# Nanobody mutations against a bacterial toxin

The most distinctive residue of this site is an arginine in a loop, positively charged but with apolar neighbours. The target is the toxin component of a bacterial toxin-antitoxin system, and the binder is a nanobody. No binding was measured: the structures and the effects described here are all output from a structure prediction model.

Target sequence: MEFVFDPLKSDSSLAKHGIDFLAAQQLWNDSELLELPARTTGEPRSLVIGRIGLKHWSAVITYRDQSIRLISVRRSRPEEVELYEQF
Starting nanobody: QVQLAETGGGLVQPGGARTLSCAASESISNFIIIGWYRQAPGKPRELVAEIVDEDIIIYGDSLKGRFTISRDNAANTVNLQMNNLAPEDTALYYCNAHLLRGGEWVEYWGQGTQVTVSS

Predicted structure:
Amino acid sequence: MEFVFDPLKSDSSLAKHGIDFLAAQQLWNDSELLELPARTTGEPRSLVIGRIGLKHWSAVITYRDQSIRLISVRRSRPEEVELYEQF
Amino acid sequence: QVQLAETGGGLVQPGGARTLSCAASESISNFIIIGWYRQAPGKPRELVAEIVDEDIIIYGDSLKGRFTISRDNAANTVNLQMNNLAPEDTALYYCNAHLLRGGEWVEYWGQGTQVTVSS
């Protein structure tokens, strides 16, 4: 699995949210990772919710051919954690 | 039910500027994504700009740095500043937002506001 991302947005995420997009790839080691695809008339988006260690993180992504493009990553909101834990 | 209301459209001369505003019926901080799309006659709807997770900004490919999206938390609006407008920017401009509600990723659209760049 290949990941792509904007390095400047990754640096901003580290500064603002405490995780860069390289570290955020560890979400895909979570066997319980939850993906919620959005329907849109524009570019497809998915919200993924998962764990790295004891912390829950949420990422907005899109698929590019065989790659995952990371758009944003942040700590999961309470409602996202609740949804993740129902599975 | 989220309501999105666009304002600021109208007729503008080539080279002109215009600011569009999208007002939301609930706090804009609740959205995972909020931004702008446009649709010219006979063309598919295309992304103009969006804000993801409050601080990640994505612009559509064809805007050449002429458009700027920003949030105004005091007004609870997401604004699109459009500069150096050209006839190809003529379109219906839509506000678009996404949030997680009731365990679902939900998308909302505004009614749209027309921007017409006269030749």

Numbering simply counts along each chain, so it is not a standard antibody scheme. The arginine is target Arg45. In the starting model, binder Glu50 (CDR2) forms a salt bridge with it, while Ile33 (CDR1) and Trp105 (CDR3) lie against it. Elsewhere in CDR2, Asp53 pairs with target Arg74 and Asp55 with target Lys16. In CDR3, Leu100 meets target Leu83, and Glu107 hydrogen-bonds to target Thr40. This design is the first current lead.

## Trial 1: Asn30 to Gln, Val52 to Trp, Trp105 to Ile

The triple variant's grip on the target is predicted to be far looser than before, so the lead stays. In CDR3, Trp105 covers target Ala38, Arg45, Ser46, Leu47 and Val60; Ile105 keeps Ala38 and Leu47, adds Leu36 and loses the rest. In CDR2, Trp52 gives up Val52's contact with target Ile71. Gln30 (CDR1) gains a backbone hydrogen bond to target Arg77. A likely factor is the loss of the broad aromatic surface at 105, but the three mutations are not separated.

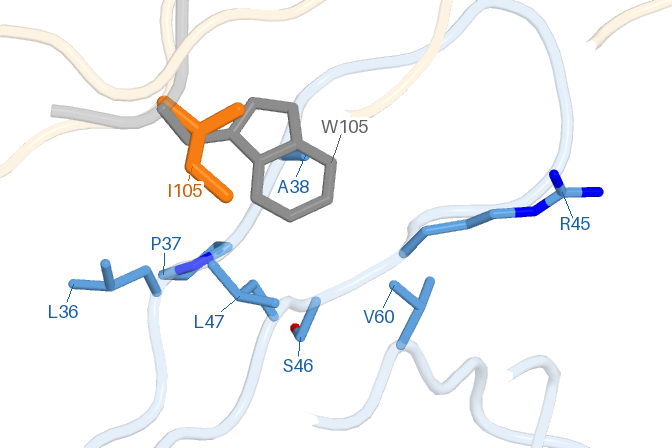
Close-up of Trp105 to Ile, with the old side chain gray, the new one orange, and target Leu36, Pro37, Ala38, Arg45, Ser46, Leu47 and Val60 blue. Dashes in these pictures mark polar contacts in a single prediction; the text counts only contacts that most of the models share.

## Trial 2: Ile33 to Val, Asp53 to Ser, Ile56 to Phe

The thing to know about this trio is that it is predicted to weaken the interaction with the target; the lead is unchanged. In CDR2, Ser53 keeps the hydrogen bond to target Ser72 but has no charge to pair with Arg74. Phe56 reaches more of the target, adding Ser13, His17 and Phe21 to Lys9 and Ser72. Val33, in CDR1, has only slight contact with Arg45. The lost salt bridge may outweigh the extra aromatic contact, though the trio is tested only together.

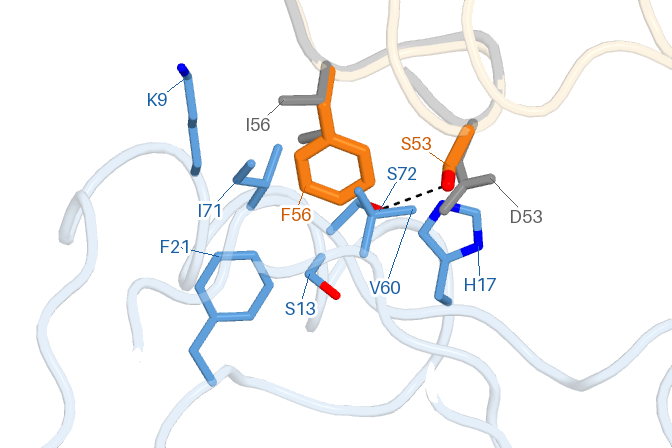
Close-up of Ile56 to Phe and Asp53 to Ser, with target Lys9, Ser13, His17, Phe21, Val60, Ile71 and Ser72.

## Trial 3: Ser29 to Asp, Ile58 to Glu

Engagement of the target by the Ser29 to Asp, Ile58 to Glu variant is predicted to intensify, and both mutations carry forward in a new lead. Ile58, in CDR2, rests on target Ile71. Glu58 keeps that contact and adds salt bridges with target Lys9 and Arg69. Residue 29, in CDR1, has only marginal contact with Arg77 before and after. The new charge pairing at 58 probably helps, although this trial does not isolate it.

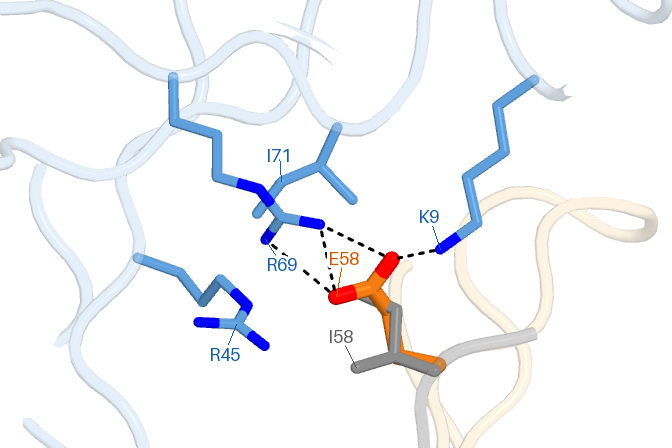
Close-up of Ile58 to Glu, with target Lys9, Arg45, Arg69 and Ile71.

## Trial 4: Trp105 to Phe

The Trp105 to Phe variant's grip on the target is predicted to be tighter than before, and Phe105 joins the lead. This CDR3 side chain still lies against target Ala38, Arg45, Ser46 and Leu47, and now also touches Leu36. Nearby, binder Ile32 gains contact with Leu47, and Leu100 with Glu79. A plausible reading is that the smaller ring fits this mixed surface better while remaining aromatic.

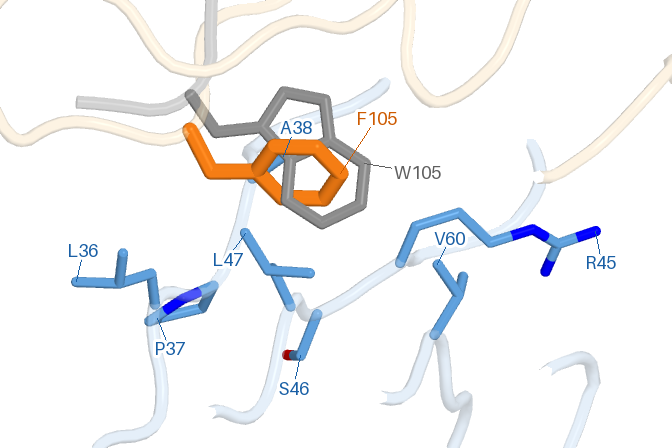
Close-up of Trp105 to Phe, with target Leu36, Pro37, Ala38, Arg45, Ser46, Leu47 and Val60.

## Trial 5: Ile56 to Val, His98 to Ile, Glu107 to Asp

The thing to know about this trio is that it is predicted to strengthen the interaction with the target, and all three mutations enter the lead. Val56 (CDR2) keeps Ile56's contacts with target Lys9, Ile71 and Ser72. In CDR3, Ile98 settles against Ala38, where His98 makes only glancing contacts. Asp107 keeps the hydrogen bond to Thr40 and gains a backbone-to-backbone one with Arg39. An apolar side chain beside Ala38 may contribute, but credit cannot be divided among the three.

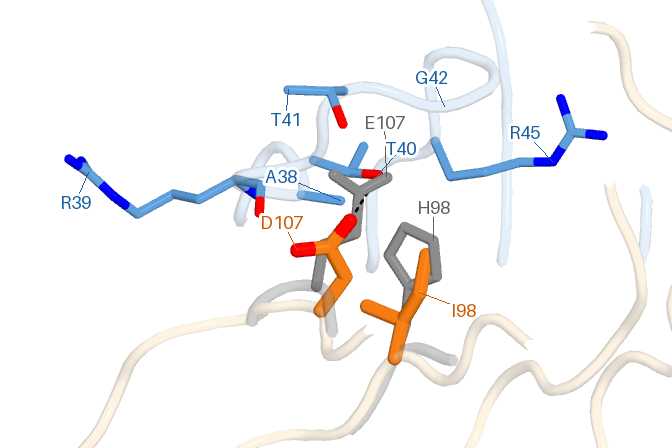
Close-up of Glu107 to Asp and His98 to Ile, with target Ala38, Arg39, Thr40, Thr41, Gly42 and Arg45.

## Trial 6: Asp29 to Ser

Engagement of the target by the Asp29 to Ser variant is predicted to persist essentially unchanged, and the lead keeps Asp29. This mutation restores the starting residue in CDR1. Both side chains sit at the margin, with slight contact to target Arg77. The acid's charge probably has little to act on at that distance.

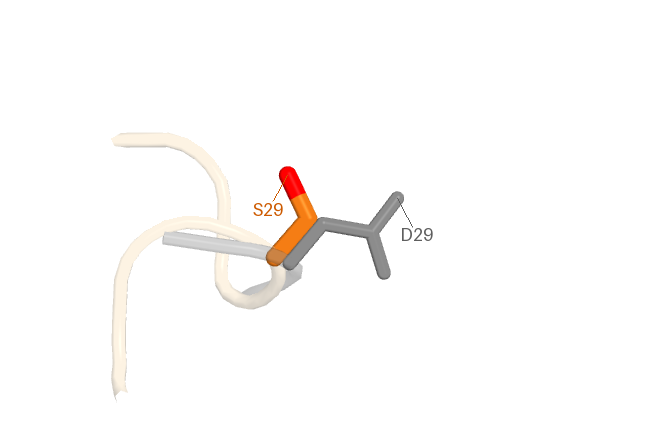
Close-up of Asp29 to Ser, with no target residue near enough to be drawn.

## Trial 7: Val52 to Thr, Asp53 to Tyr

The double variant's grip on the target is predicted to be far looser than before, and the lead stands. Both residues are in CDR2. Val52 rests on target Val60 and Ile71; Thr52 touches Ser72 instead. Asp53 has a salt bridge with Arg74 and a hydrogen bond to Ser72, whereas Tyr53 lies against Arg74, Arg77 and Glu80 and hydrogen-bonds to Glu80. Losing the negative charge facing Arg74 is a likely cost, though Thr52 may share the blame.

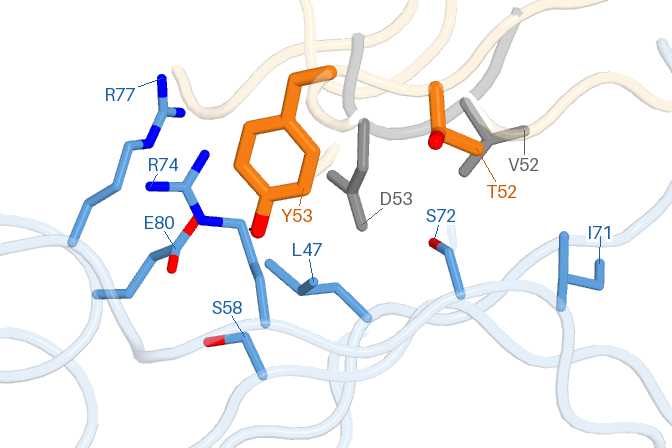
Close-up of Asp53 to Tyr and Val52 to Thr, with target Leu47, Ser58, Ile71, Ser72, Arg74, Arg77 and Glu80.

## Trial 8: Val56 to Ile, Glu104 to Tyr, Phe105 to Gln

The thing to know about this trio is that it is predicted to weaken the interaction with the target, so it is not carried forward. Ile56 (CDR2) matches Val56's contacts, and Tyr104 (CDR3) finds no lasting partner. Gln105 hydrogen-bonds to the backbone of target Leu36 but loses Phe105's contacts with Arg45 and Ser46 and its backbone bond with Arg39. A polar side chain probably suits the apolar patch around Leu36 and Leu47 less well, though the mutations are combined.

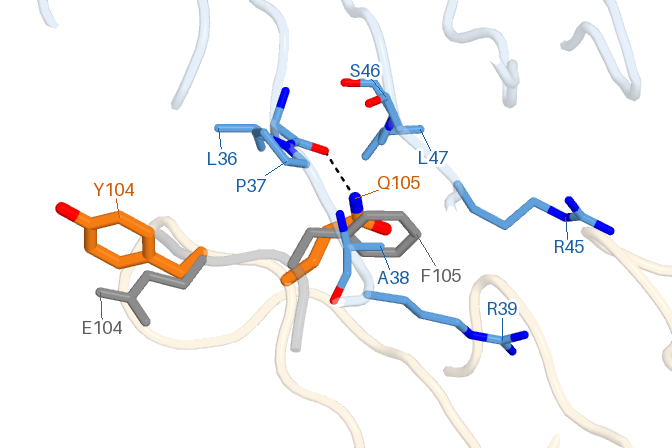
Close-up of Phe105 to Gln and Glu104 to Tyr, with target Leu36, Pro37, Ala38, Arg39, Arg45, Ser46 and Leu47.

## Trial 9: Gly103 to Ile

Engagement of the target by the Gly103 to Ile variant is predicted to hold about steady, and the lead keeps Gly103. In CDR3, glycine has only faint contact with target Leu36 and Leu83. Ile103 sits against Leu83 and Phe87, while Phe105 loses its contact with Arg45. The added apolar contact may be offset by that loss.

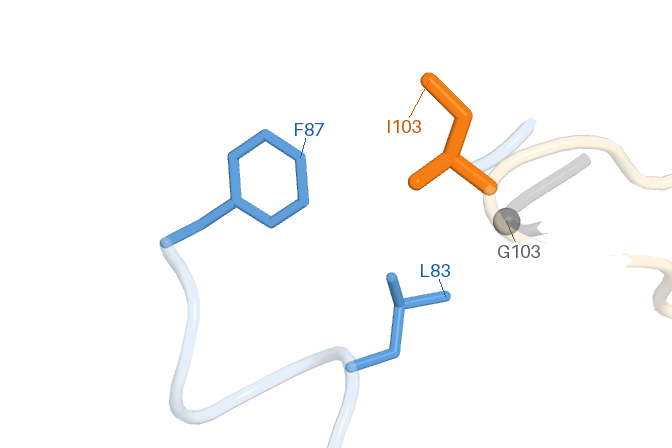
Close-up of Gly103 to Ile, with target Leu83 and Phe87.

## Trial 10: Asp29 to Glu, Phe105 to Asp

The double variant's grip on the target is predicted to be looser than before, and the lead does not change. Glu29 (CDR1) remains marginal near target Arg77. Asp105 (CDR3) keeps Leu36 and Ala38 but loses Arg45, Ser46, Leu47 and the backbone bond with Arg39. New hydrogen bonds to Arg77 and Arg39 appear elsewhere in the binder. A small charged group is likely a poor substitute for an aromatic ring on this patch, though the two mutations are tested together.

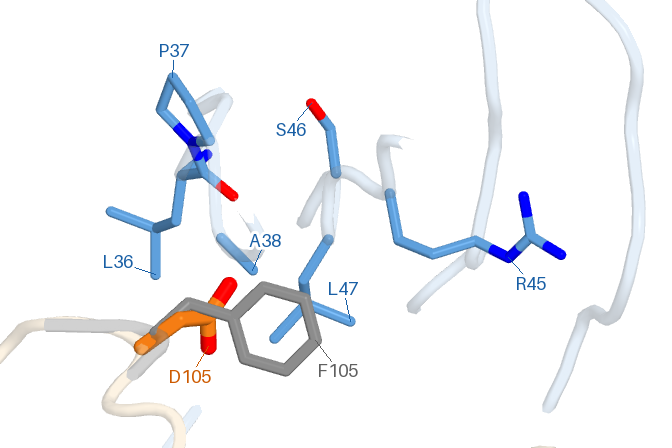
Close-up of Phe105 to Asp, with target Leu36, Pro37, Ala38, Arg45, Ser46 and Leu47.

## Trial 11: Ile98 to Met

The thing to know about Ile98 to Met is that it is predicted to leave the interaction with the target much as it was; Ile98 stays in the lead. In CDR3, Ile98 touches target Ala38, while Met98 shifts to Thr40 and Arg45. Both side chains are apolar, which may be why one set of contacts can stand in for the other.

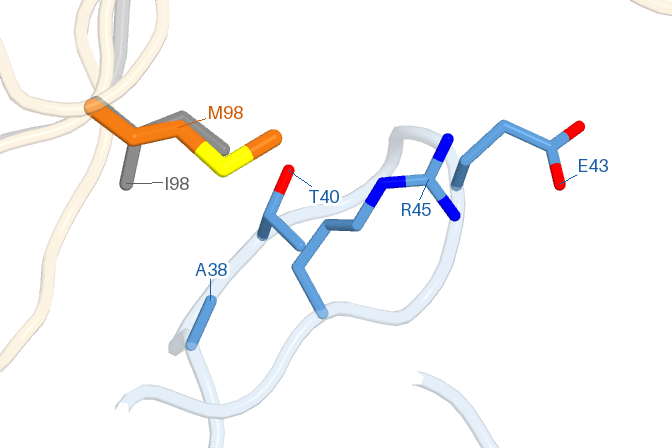
Close-up of Ile98 to Met, with target Ala38, Thr40, Glu43 and Arg45.

## Trial 12: Phe105 to His

Engagement of the target by the Phe105 to His variant is predicted to wane, and Phe105 remains in the lead. His105 hydrogen-bonds to the backbone of target Leu36 and Pro37 and still touches Ala38 and Leu47. It loses Arg45, Ser46 and the backbone bond with Arg39. With no other mutation present, the change itself is responsible; the more polar ring is probably less at home here.

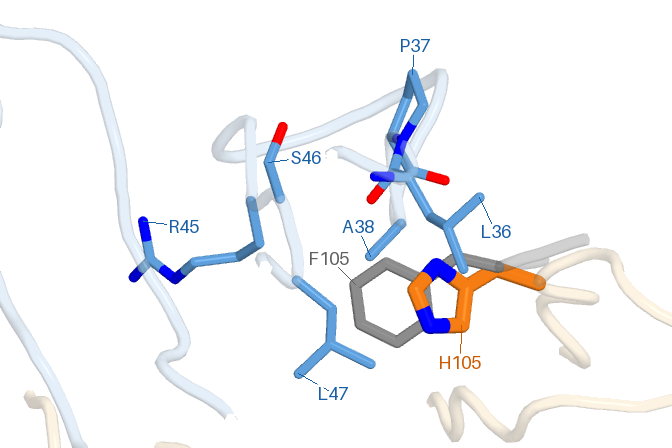
Close-up of Phe105 to His, with target Leu36, Pro37, Ala38, Arg45, Ser46 and Leu47.

## Trial 13: Ile33 to Glu

The Ile33 to Glu variant's grip on the target is predicted to be far looser than before, so Ile33 stays. This CDR1 residue lies against target Arg45 in both versions, and Glu33 even adds a salt bridge. The contacts therefore do not explain the result. One possibility is that placing a charged side chain in this position costs more than the new pairing returns.

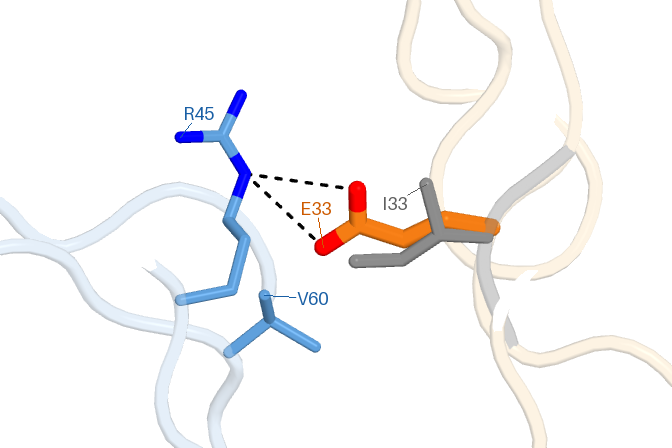
Close-up of Ile33 to Glu, with target Arg45 and Val60.

## Trial 14: Phe31 to Gly, Phe105 to Tyr, Asp107 to Lys

The thing to know about this trio is that it is predicted to weaken the interaction with the target greatly; the lead is kept. Gly31 (CDR1) stays marginal near target Arg77. In CDR3, Tyr105 touches only Pro37 and Ala38, and Lys107 swaps Asp107's contacts with Thr40 for a hydrogen bond to the backbone of Arg39. Putting a positive charge near Arg39 may hurt, but the trial cannot assign the loss to one mutation.

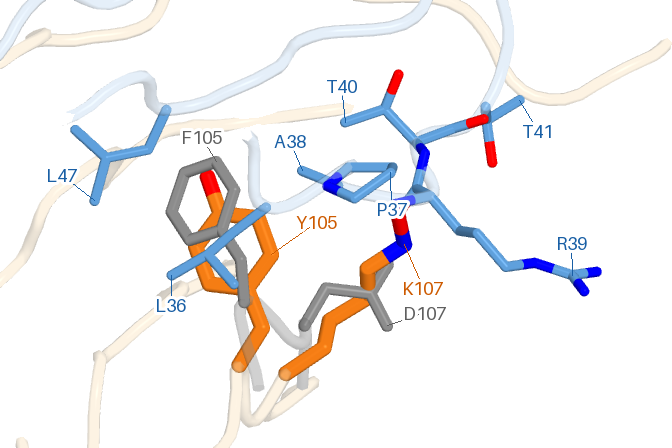
Close-up of Phe105 to Tyr and Asp107 to Lys, with target Leu36, Pro37, Ala38, Arg39, Thr40, Thr41 and Leu47.

## Trial 15: Ile32 to Gln, Phe105 to Ile

Engagement of the target by the Ile32 to Gln, Phe105 to Ile variant is predicted to wane, and neither mutation is adopted. Gln32 (CDR1) gains a hydrogen bond to target Glu80. Ile105 (CDR3) keeps Leu36, Ala38 and Leu47 but loses Arg45 and Ser46, and Asp107 no longer contacts Thr40. Ile105 is apolar but lacks an aromatic ring, which may matter beside Arg45; the pair is not separated.

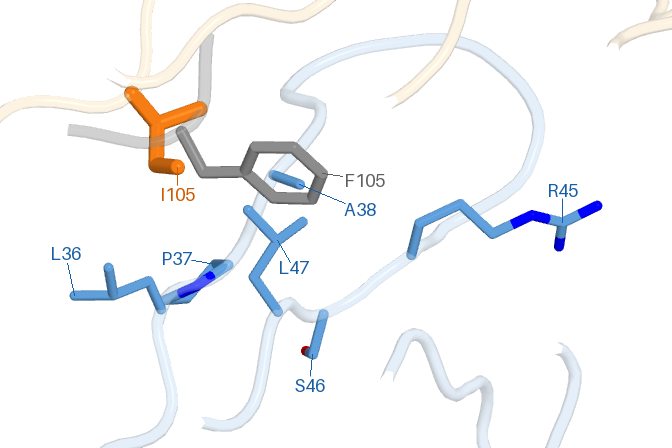
Close-up of Phe105 to Ile, with target Leu36, Pro37, Ala38, Arg45, Ser46 and Leu47.

## Trial 16: Val56 to Leu

The Val56 to Leu variant's grip on the target is predicted to be looser than before, and Val56 is retained. In CDR2, Val56 touches target Lys9, Ile71 and Ser72; Leu56 keeps Lys9 and Ser72 but loses Ile71. Both are apolar, so the difference probably lies in size and shape.

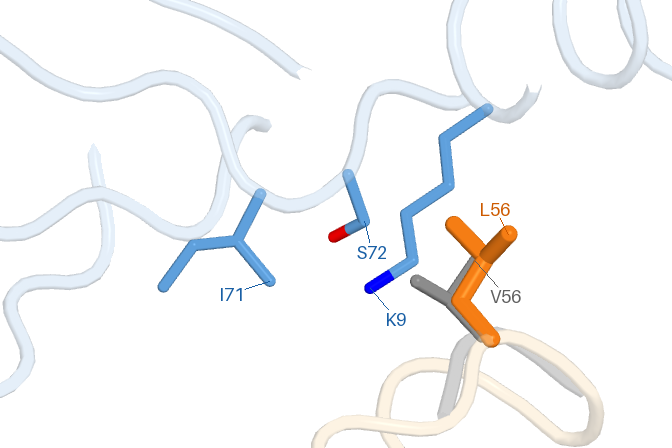
Close-up of Val56 to Leu, with target Lys9, Ile71 and Ser72.

## Trial 17: Glu50 to Arg, Val52 to Ile, Glu58 to Pro

The thing to know about this CDR2 trio is that it is predicted to weaken the interaction with the target severely, so the lead stands. The model does not settle on a reliable placement, and no new contacts can be read from it. In the lead, Glu50 pairs with target Arg45, and Glu58 with Lys9 and Arg69. Removing two acids that face positive charges is a likely problem, though the individual shares are unknown.

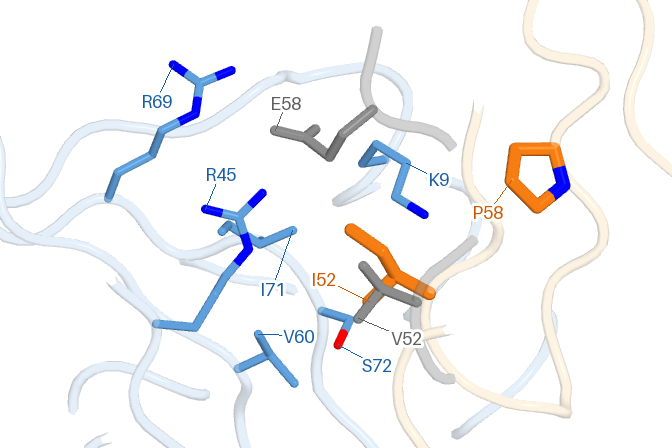
Close-up of Val52 to Ile and Glu58 to Pro, with target Lys9, Arg45, Val60, Arg69, Ile71 and Ser72.

## The overall best design

The best design is the lead established in Trial 5. It carries Ser29 to Asp, Ile56 to Val, Ile58 to Glu, His98 to Ile, Trp105 to Phe and Glu107 to Asp, and its predicted grip is far tighter than that of the starting nanobody.

Final nanobody: QVQLAETGGGLVQPGGARTLSCAASESIDNFIIIGWYRQAPGKPRELVAEIVDEDVIEYGDSLKGRFTISRDNAANTVNLQMNNLAPEDTALYYCNAILLRGGEFVDYWGQGTQVTVSS

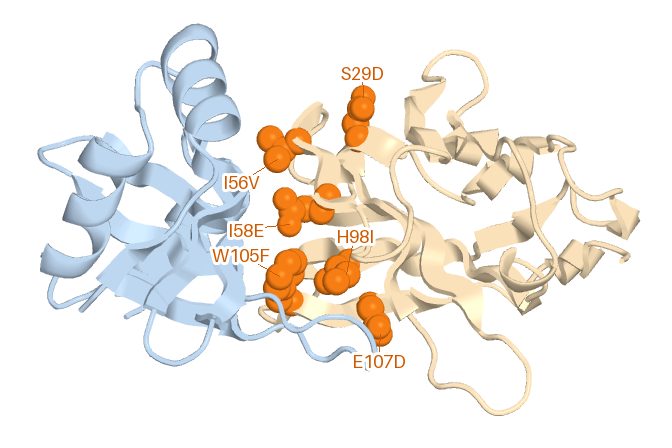
The whole final complex, target pale blue and binder pale orange, with the side chains that differ from the start as orange spheres.

## What this target wants from a binder

The predictions favor acids in CDR2 facing the target's positive charges: Glu50 toward Arg45, Asp53 toward Arg74, and Glu58 toward Lys9 and Arg69. Every replacement tried at 53 scores as a loss, but always alongside other mutations, as does the one replacement of Glu50. Glu58 arrives with Asp29, yet reverting Asp29 later changes little, so Glu58 probably carries most of that gain.

Position 105 favors phenylalanine, which spans Leu36, Ala38, Arg45, Ser46 and Leu47. Phe improves on Trp and outdoes His in single-mutation trials; Ile, Gln, Asp and Tyr also accompany losses, but only in combinations. The advice is to keep an apolar aromatic ring there and avoid polar or charged groups.

Position 56 favors a compact valine over leucine, and position 33 favors isoleucine over glutamate, even though glutamate can pair with Arg45. An acid is therefore not welcome everywhere near that arginine. Val52 is best left alone, although its replacements are never tested singly.

Asp107 is a reasonable choice beside Thr40 and Arg39, with lysine there a doubtful one. Position 98 accepts Ile or Met, position 103 Gly or Ile, and position 29 Ser or Asp, with little predicted difference, which leaves these three positions the freest to vary.